# Nanobody variants against the arginine repressor

The target is the arginine repressor from Actinomycetaceae.

Target sequence: MSVSIPTTRAARQARIIAVVETTTVSSQGQLRRLLQEQGIAVTQATLSRDLEELRAYKEHNSAGQRVYRIPAVNDLAVADNGVRAQLNRWARELLVSAQHAENQIVLRTPPGAAQLLASSLDRAVIDGVLGCIAGDDTVLVITASAERAVELKGELLDTAHARSTEDAS

Starting nanobody, numbered sequentially: EVQLVESGGGLVQPGGSLTLSCAASGFTVSSNFMAWYRQAPGKKRELVAAIAKDGIAGYMDSVKGRFTISRDNAKNSVYLQMNSLRAEDTAVYYCARGSDLLTGNLSWGQGTLVTVSS

Predicted structure:
């Protein structure tokens, strides 16, 4: 298990969600302390903005305490499945080819369509992907390692070719 | 024979609305990736909106919230509802079908002109 101290907004917000889901959190001060215990230093202003972006709210729990909730905790679980389904959908529709070099994957699309594929990659929050950049018909994906690039390239190509039908032929 | 016929273009004032239609023949729109592209004077063609085989839509940021792609499987047609039109939306609009996954080639219609001017 690798341990990291998240420094990005996305990684920090994911940790906030996890803490709120597993711990009774009644104040931002408490949340900040809990995050610090996990190696995440955040200012009060940053934390307040994160909670606003996550649409966090307070409600009473069964013990009558006012506690933080993040809407769509169940929707986030469904959205994870949904965003992966959307990535698979756009890969099937748009991915013409994929090649890798080191920790980089170059994806090709029809003219003008790279941004749609890249957006679906970003939303899927794939383990081992640092990010991607889209041109007109090309998406560059940066991965954490060369091994991850090979694995992900294969997964995307299998999805694009609708390889699920291989067993039916 | 695959054919894509666009219609519904015209002159409209800024802030106005227009609905484009794409009648398809020779294939079934619901079994294909379908998209709307546009080409403004002096510019290259660009994607505007796309609809996947399963009906899920995607949009470029420049039109998101203003344009809606849809299809009617019974009429074998694809539509682009354009609202809050701006001068920058002036272009020839093309319906496109994804025809060859290995090459990324698209089949195009002849286009319909949309002019947004005061």
């Amino acid at each position: 298990m690798s341990v990291s101290i998240p420094t990005t907004r996305a990684a920090r917000q994911a940790r906030i969600i996890a803490v709120v889901e597993t711990t009774t959190v009644s104040s931002q001060g408490q949340l900040r302390r809990l995050l610090q215990e996990q190696g995440i230093a955040v200012t009060q202003a940053t934390l307040s903005r994160d909670l606003e972006e996550l649409r966090a709210y307070k409600e009473h729990n069964s013990a009558g305490q006012r506690v933080y909730r993040i809407p769509a905790v169940n929707d986030l679980a469904v959205a994870d499945n949904g965003v992966r389904a959307q990535l698979n959908r756009w890969a099937r529709e748009l991915l013409v080819s994929a090649q890798h070099a080191e920790n980089q994957i170059v994806l090709r699309t029809p003219p003008g369509a790279a941004q749609l594929l890249a957006s679906s990659l970003d939303r899927a929050v794939i383990d081992g992907v640092l990010g991607c950049i889209a041109g007109d018909d090309t998406v560059l994906v940066i991965t954490a390692s060369a091994e991850r690039a090979v694995e992900l390239k294969g997964e995307l190509l299998d999805t694009a070719h609708a390889r699920s039908t291989e067993d039916a032929s | 024979e695959v054919q894509l016929v666009e219609s519904g273009g015209g002159l409209v004032q800024p802030g106005g609305s227009l609905t484009l239609s794409c009648a398809a023949s020779g294939f079934t729109v619901s079994s294909n990736f379908m998209a709307w592209y546009r080409q403004a004077p002096g510019k290259k063609r660009e994607l505007v909106a796309a609809i996947a085989k399963d009906g899920i839509a995607g949009y470029m940021d420049s039109v998101k919230g203003r344009f809606t792609i849809s299809r009617d499987n019974a009429k074998n047609s694809v539509y682009l509802q354009m609202n809050s039109l701006r001068a920058e939306d002036t272009a020839v609009y093309y319906c496109a079908r994804g025809s060859d996954l290995l090459t990324g080639n698209l089949s195009w219609g002849q286009g319909t002109l949309v002019t947004v001017s005061s």

All structures and effects on binding are computed estimates that have not been tested by experiment.

## Round 1: L101K

The binder's L101, in CDR3, only grazes target residues R92, E93, L95 and V96. L101K likely makes a better binder than the starting sequence, according to the prediction, and this variant becomes the parent sequence.

The lysine lightly touches target R92, L95, V96 and A160. These faint contacts do not explain the gain, though a charged side chain may suit a loosely packed site better than leucine.

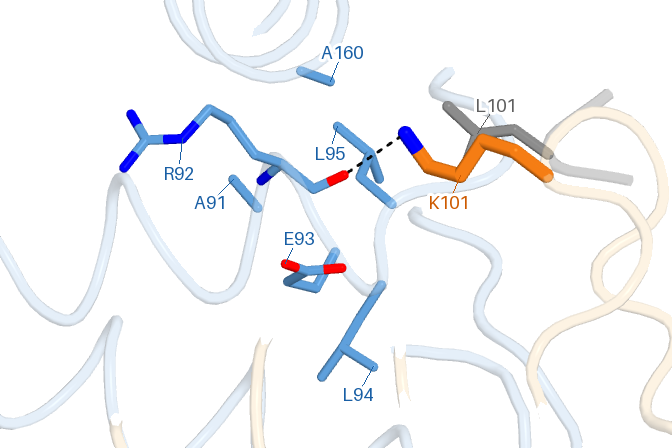
L101K near target A91, R92, E93, L94, L95 and A160, with the old side chain gray, the new one orange and target residues blue. Dashes in these pictures mark polar contacts in a single prediction; the text counts only contacts that most of the models share.

## Round 2: G98L

G98, in CDR3, has no lasting contact with the target. With G98L, predicted binding comes out stronger than for the parent sequence, and the change is kept.

The leucine packs against target P110, probably supplying a hydrophobic contact that glycine cannot. Binder K101 also settles against target E93 and L94 and hydrogen-bonds to the L95 backbone, while binder A50 loses its packing with target W90.

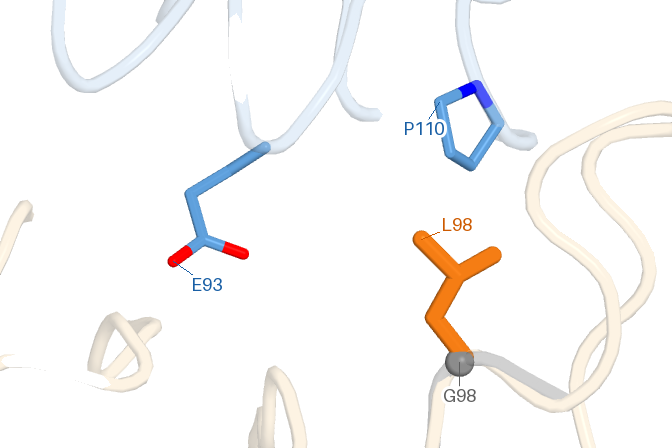
G98L with target E93 and P110.

## Round 3: L102R

L102, in CDR3, just brushes target V96. With L102R, the modeled complex seems just as tightly bound, and the parent sequence stays as it is.

Arginine makes the same slight contact, which suggests that this side chain contributes little. Next door, binder K101 gains a hydrogen bond to the target A160 backbone and stops packing against L94.

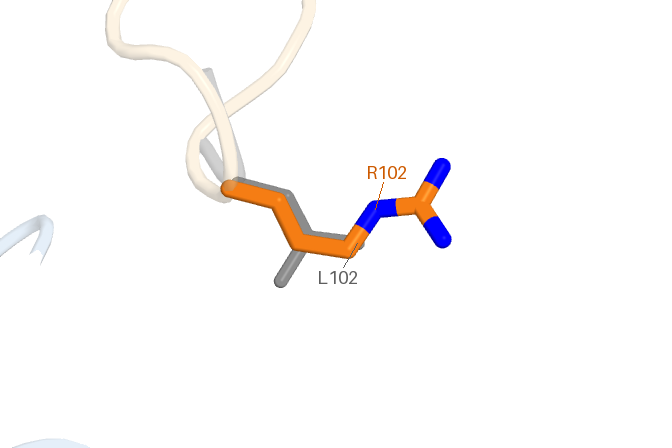
L102R, with no target residue close enough to be drawn.

## Round 4: L106V

In the parent sequence, CDR3 residue L106 rests against target P111. The predicted result of L106V is that binding deteriorates sharply, so leucine stays.

The variant cannot be placed reliably on the target, leaving its contacts unknown. Valine is shorter and branches closer to the backbone, so it may fail to reach the proline or may disturb the loop.

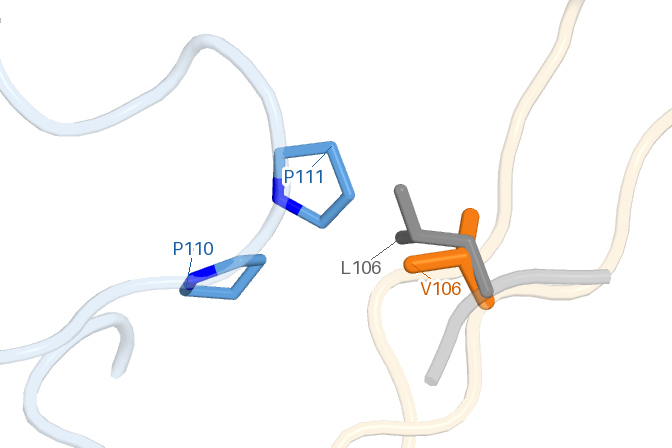
L106V with target P110 and P111.

## Round 5: K53R/G58F/L98Y/K101N

In CDR2, K53 holds target E93 through packing, a salt bridge and a backbone hydrogen bond, while G58 grazes target W90 and L116. In CDR3, L98 lies against target P110, and K101 packs along target E93 to L95 and bonds to the R92 and L95 backbones. K53R/G58F/L98Y/K101N is predicted to make a far poorer binder than the parent sequence and is dropped.

No dependable binding arrangement emerges. The two new aromatic rings could crowd the interface, but no single change can be blamed.

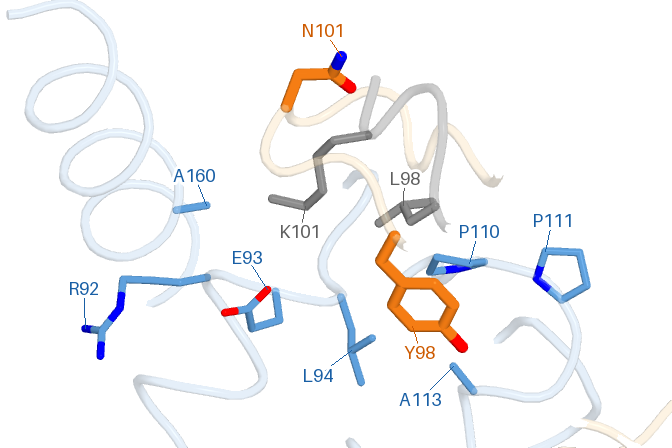
K101N and L98Y with target R92, E93, L94, P110, P111, A113 and A160.

## Round 6: K53N

Here only binder K53, the salt-bridge partner of target E93, changes. With K53N, computed binding comes out much weaker than for the parent sequence, and lysine is retained.

Asparagine keeps the backbone hydrogen bond and adds a side-chain bond to target E93. However, the salt bridge disappears, and neither this position nor binder F33 still packs against the glutamate. These losses may be costly when nothing else changes to offset them.

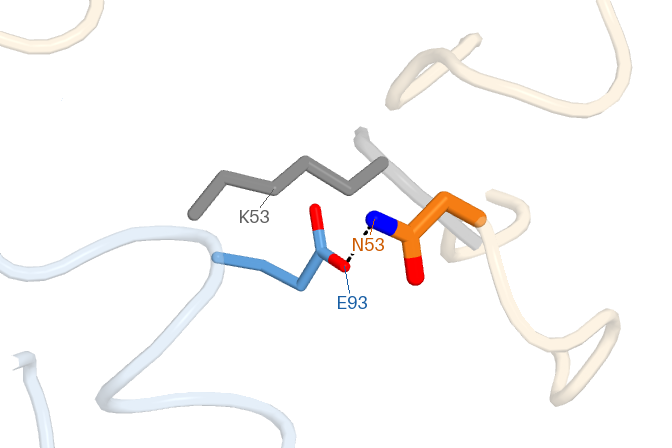
K53N with target E93.

## Round 7: D54E

D54, in CDR2, lies against target R89 and forms a salt bridge with it. With D54E, the modeled complex seems more loosely bound, so the change is discarded.

The longer glutamate still touches target R89, but its salt bridge moves to R92, and its charge comes close to target E93. Repulsion between the two acids plausibly contributes. Binder A52 also loses its packing with target R89, while binder I56 gains contact with target Q86.

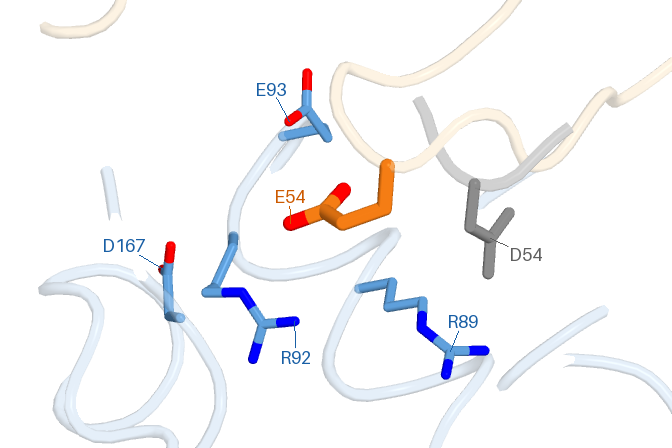
D54E with target R89, R92, E93 and D167.

## Round 8: K53S/I56L/A57L/L102R

In CDR2, K53 pairs with target E93, I56 leans on target R89, and A57 skims target W90. In CDR3, L102 brushes target V96. The prediction for K53S/I56L/A57L/L102R is that binding improves, and all four changes enter the parent sequence.

Binder L56 now spans target Q86, R89 and W90, whereas binder L57 and R102 remain marginal. Binder A52 and D54 lose packing with target R89, as does binder K101 with target L94.

The new serine hydrogen-bonds to target E93 without a salt bridge, just as the unfavorable asparagine does, so these bonds do not explain the different outcomes. Broader packing by L56 may compensate, although its effect is not isolated.

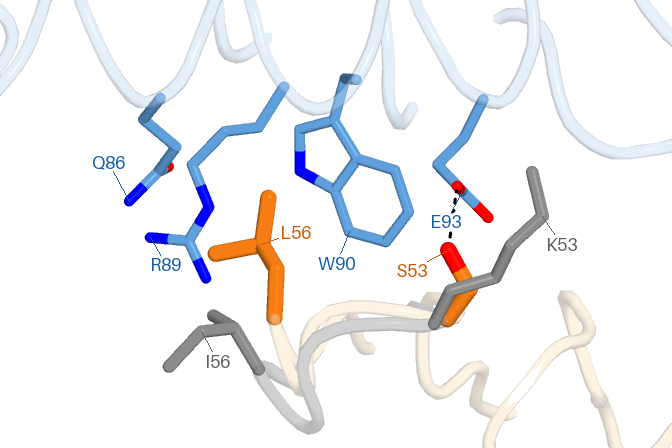
I56L and K53S with target Q86, R89, W90 and E93.

## Round 9: A52R/L56F/L57V/Y59F

All four positions lie in CDR2. A52 sits against target W90 and E93, and L56 against target Q86, R89 and W90, while L57 and Y59 graze target W90 and L116, respectively. A52R/L56F/L57V/Y59F is expected to make a much poorer binder and is not kept.

The binder shifts on the target. Its R52 forms a salt bridge with target E93 and bonds to the R89 backbone, but approaches the like charge of R92. The other three positions keep their partners, while binder S53 loses both hydrogen bonds to target E93. A bulky arginine may be displacing the loop, though the other changes could contribute.

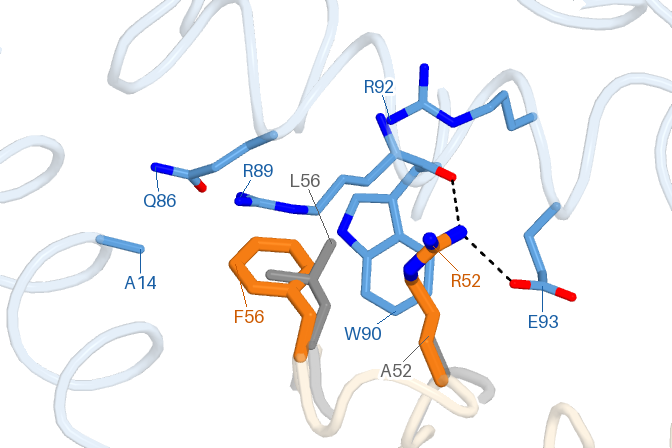
A52R and L56F with target Q86, R89, W90, R92 and E93, the old binder laid onto the new pose.

## Round 10: A52K/L56K/K101Y/R102W

Binder A52 and L56 both meet the target helix around W90. Binder K101 packs against target E93 and bonds to the R92 and A160 backbones, and binder R102 skims target V96. With A52K/L56K/K101Y/R102W, predicted binding comes out far weaker than for the parent sequence, which is retained.

The model gives no trustworthy placement. Two lysines near target R89 could be repelled, but the new aromatic residues might also be responsible.

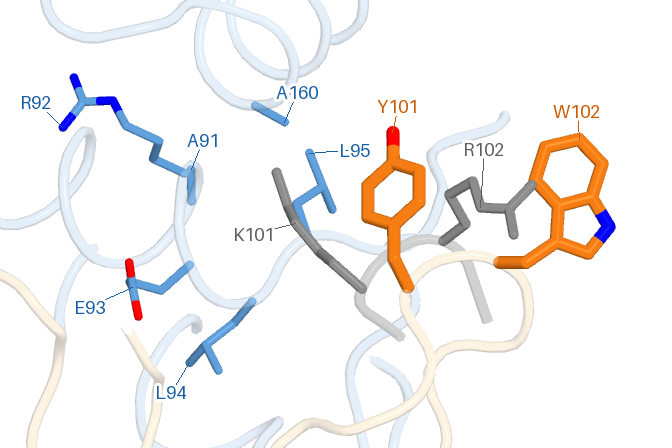
K101Y and R102W with target A91 to L95 and A160, the variant laid onto the parent's pose.

## Round 11: F33I/D54S/G58S/L98V

F33, in CDR1, covers target W90 and L94. Binder D54 pairs with target R89, G58 grazes target W90 and L116, and L98 meets target P110. With F33I/D54S/G58S/L98V, the computed complex seems far more loosely bound, and the changes are dropped.

The new contacts are too uncertain to read. Shrinking two hydrophobic side chains while removing a salt-bridging acid probably takes away several supports at once.

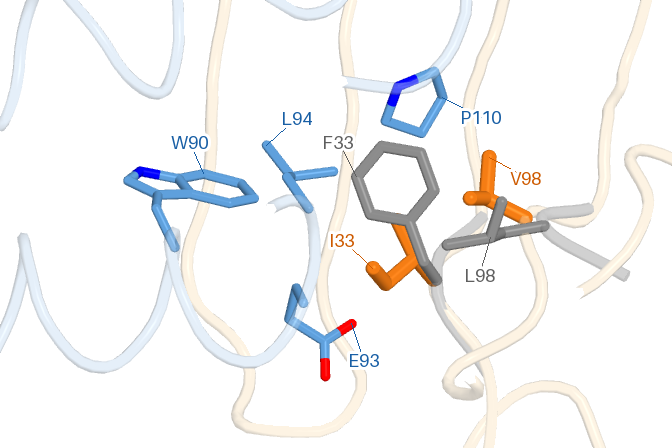
F33I and L98V with target W90, E93, L94 and P110, the variant laid onto the parent's pose.

## Round 12: N32S/K101P/R102Y/N105D

N32 in CDR1 and N105 in CDR3 make no consistent target contact. Binder K101 engages target R92, E93 and A160, and R102 brushes target V96. For N32S/K101P/R102Y/N105D, predicted binding holds steady, leaving the parent sequence unchanged.

Proline gives up the lysine's hydrogen bonds and packs against target R163. Tyrosine lightly touches target V96 and S164, and binder S32 and D105 stay unengaged. Lysine therefore appears replaceable at 101, perhaps because another contact can stand in.

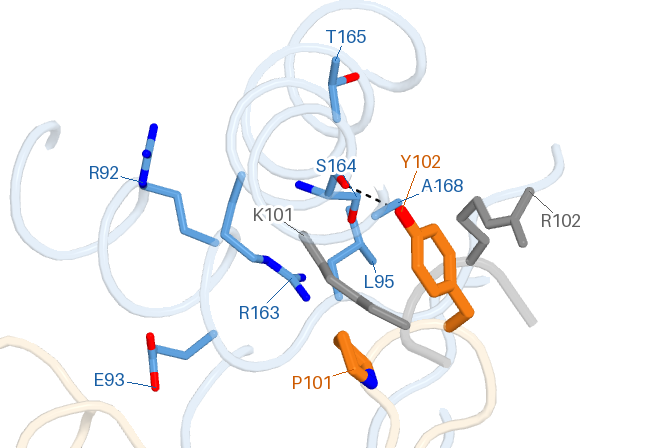
K101P and R102Y with target R92, E93, L95, R163 and S164.

## Round 13: F33A/G58F/K101D/G104F

Binder F33 rests on target W90 and L94, and K101 engages target R92, E93 and A160. Binder G58 skims target W90 and L116, as CDR3's G104 does target V96, P110 and P111. F33A/G58F/K101D/G104F is predicted to make a far poorer binder and is set aside.

In a shifted complex, binder F58 packs against target W90, L116 and S119, and F104 against target V96 and P110. However, binder A33 packs only against target E93, D101 has no steady partner, and framework M60 loses target Q115 and L116. The added rings apparently cannot offset these losses and may help cause the shift.

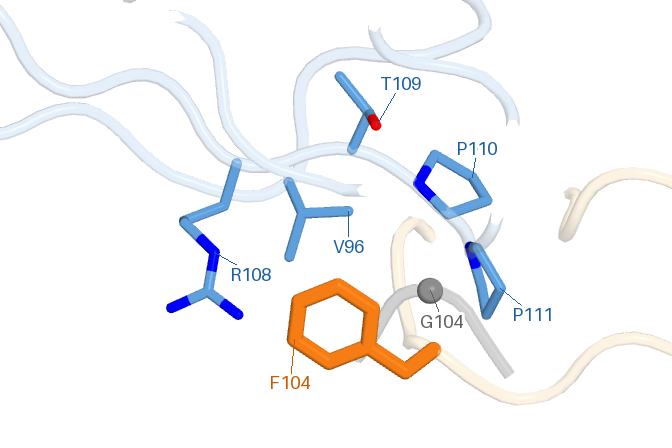
G104F with target V96, R108, T109, P110 and P111.

## Round 14: R102K

Binder R102 makes only glancing contact with target V96. With R102K, the modeled complex seems about as tightly bound, and arginine stays.

Lysine touches target V96 just as lightly, consistent with a tolerant position at the edge of the interface.

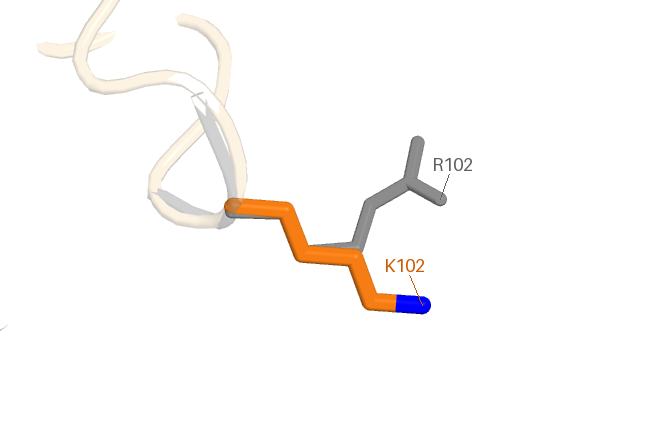
R102K, with no target residue near enough to be drawn.

## Round 15: S53Y

Binder S53 makes backbone and side-chain hydrogen bonds to target E93. For S53Y, predicted binding deteriorates, so serine remains.

Tyrosine loses both bonds and lies against target R163 instead. The ring may be too large to preserve the loop's fit against the glutamate.

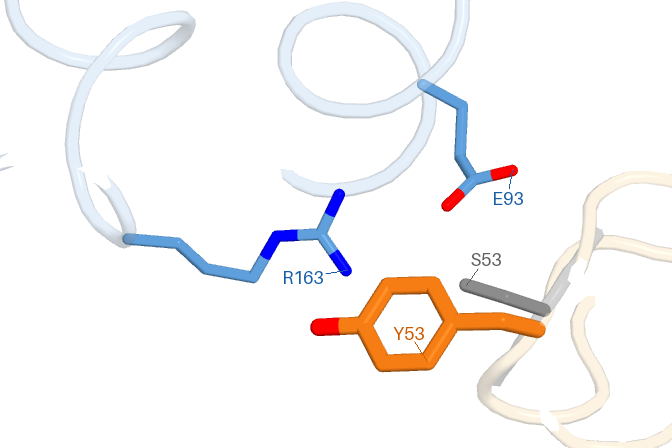
S53Y with target E93 and R163.

## What the target asks of a binder

The best design is the round 8 variant, K53S/I56L/A57L/G98L/L101K/L102R relative to the start, and it is predicted to bind far better than the starting sequence.

Final sequence: EVQLVESGGGLVQPGGSLTLSCAASGFTVSSNFMAWYRQAPGKKRELVAAIASDGLLGYMDSVKGRFTISRDNAKNSVYLQMNSLRAEDTAVYYCARLSDKRTGNLSWGQGTLVTVSS

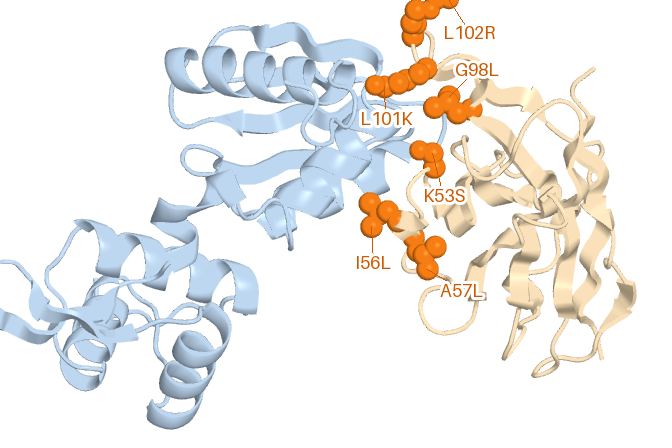
The final complex, with the target pale blue, the binder pale orange and side chains that differ from the start as orange spheres.

The predictions favor a binder that grips two neighboring patches. On the target helix from Q86 to L94, they favor aromatic F33, small A52 and aliphatic L56 around target W90. Beside these, the short acid D54 pairs with target R89, and position 53 hydrogen-bonds to target E93, as lysine or, with the other round 8 changes, as serine.

At target P110 and P111, they favor leucines at binder positions 98 and 106. The framework extends this patch: Y37 bonds to the target P111 backbone, while L47 and M60 cover target G112, A113, Q115 and L116. Binder position 101 does better with lysine than leucine and accepts proline in one combination, while 102 is permissive.

The predictions disfavor valine at 106, glutamate at 54, and asparagine or tyrosine at 53. Combinations that shrink F33, put a long positive side chain at 52, or replace G58 or L98 also fare poorly, although the individual contributions remain unresolved.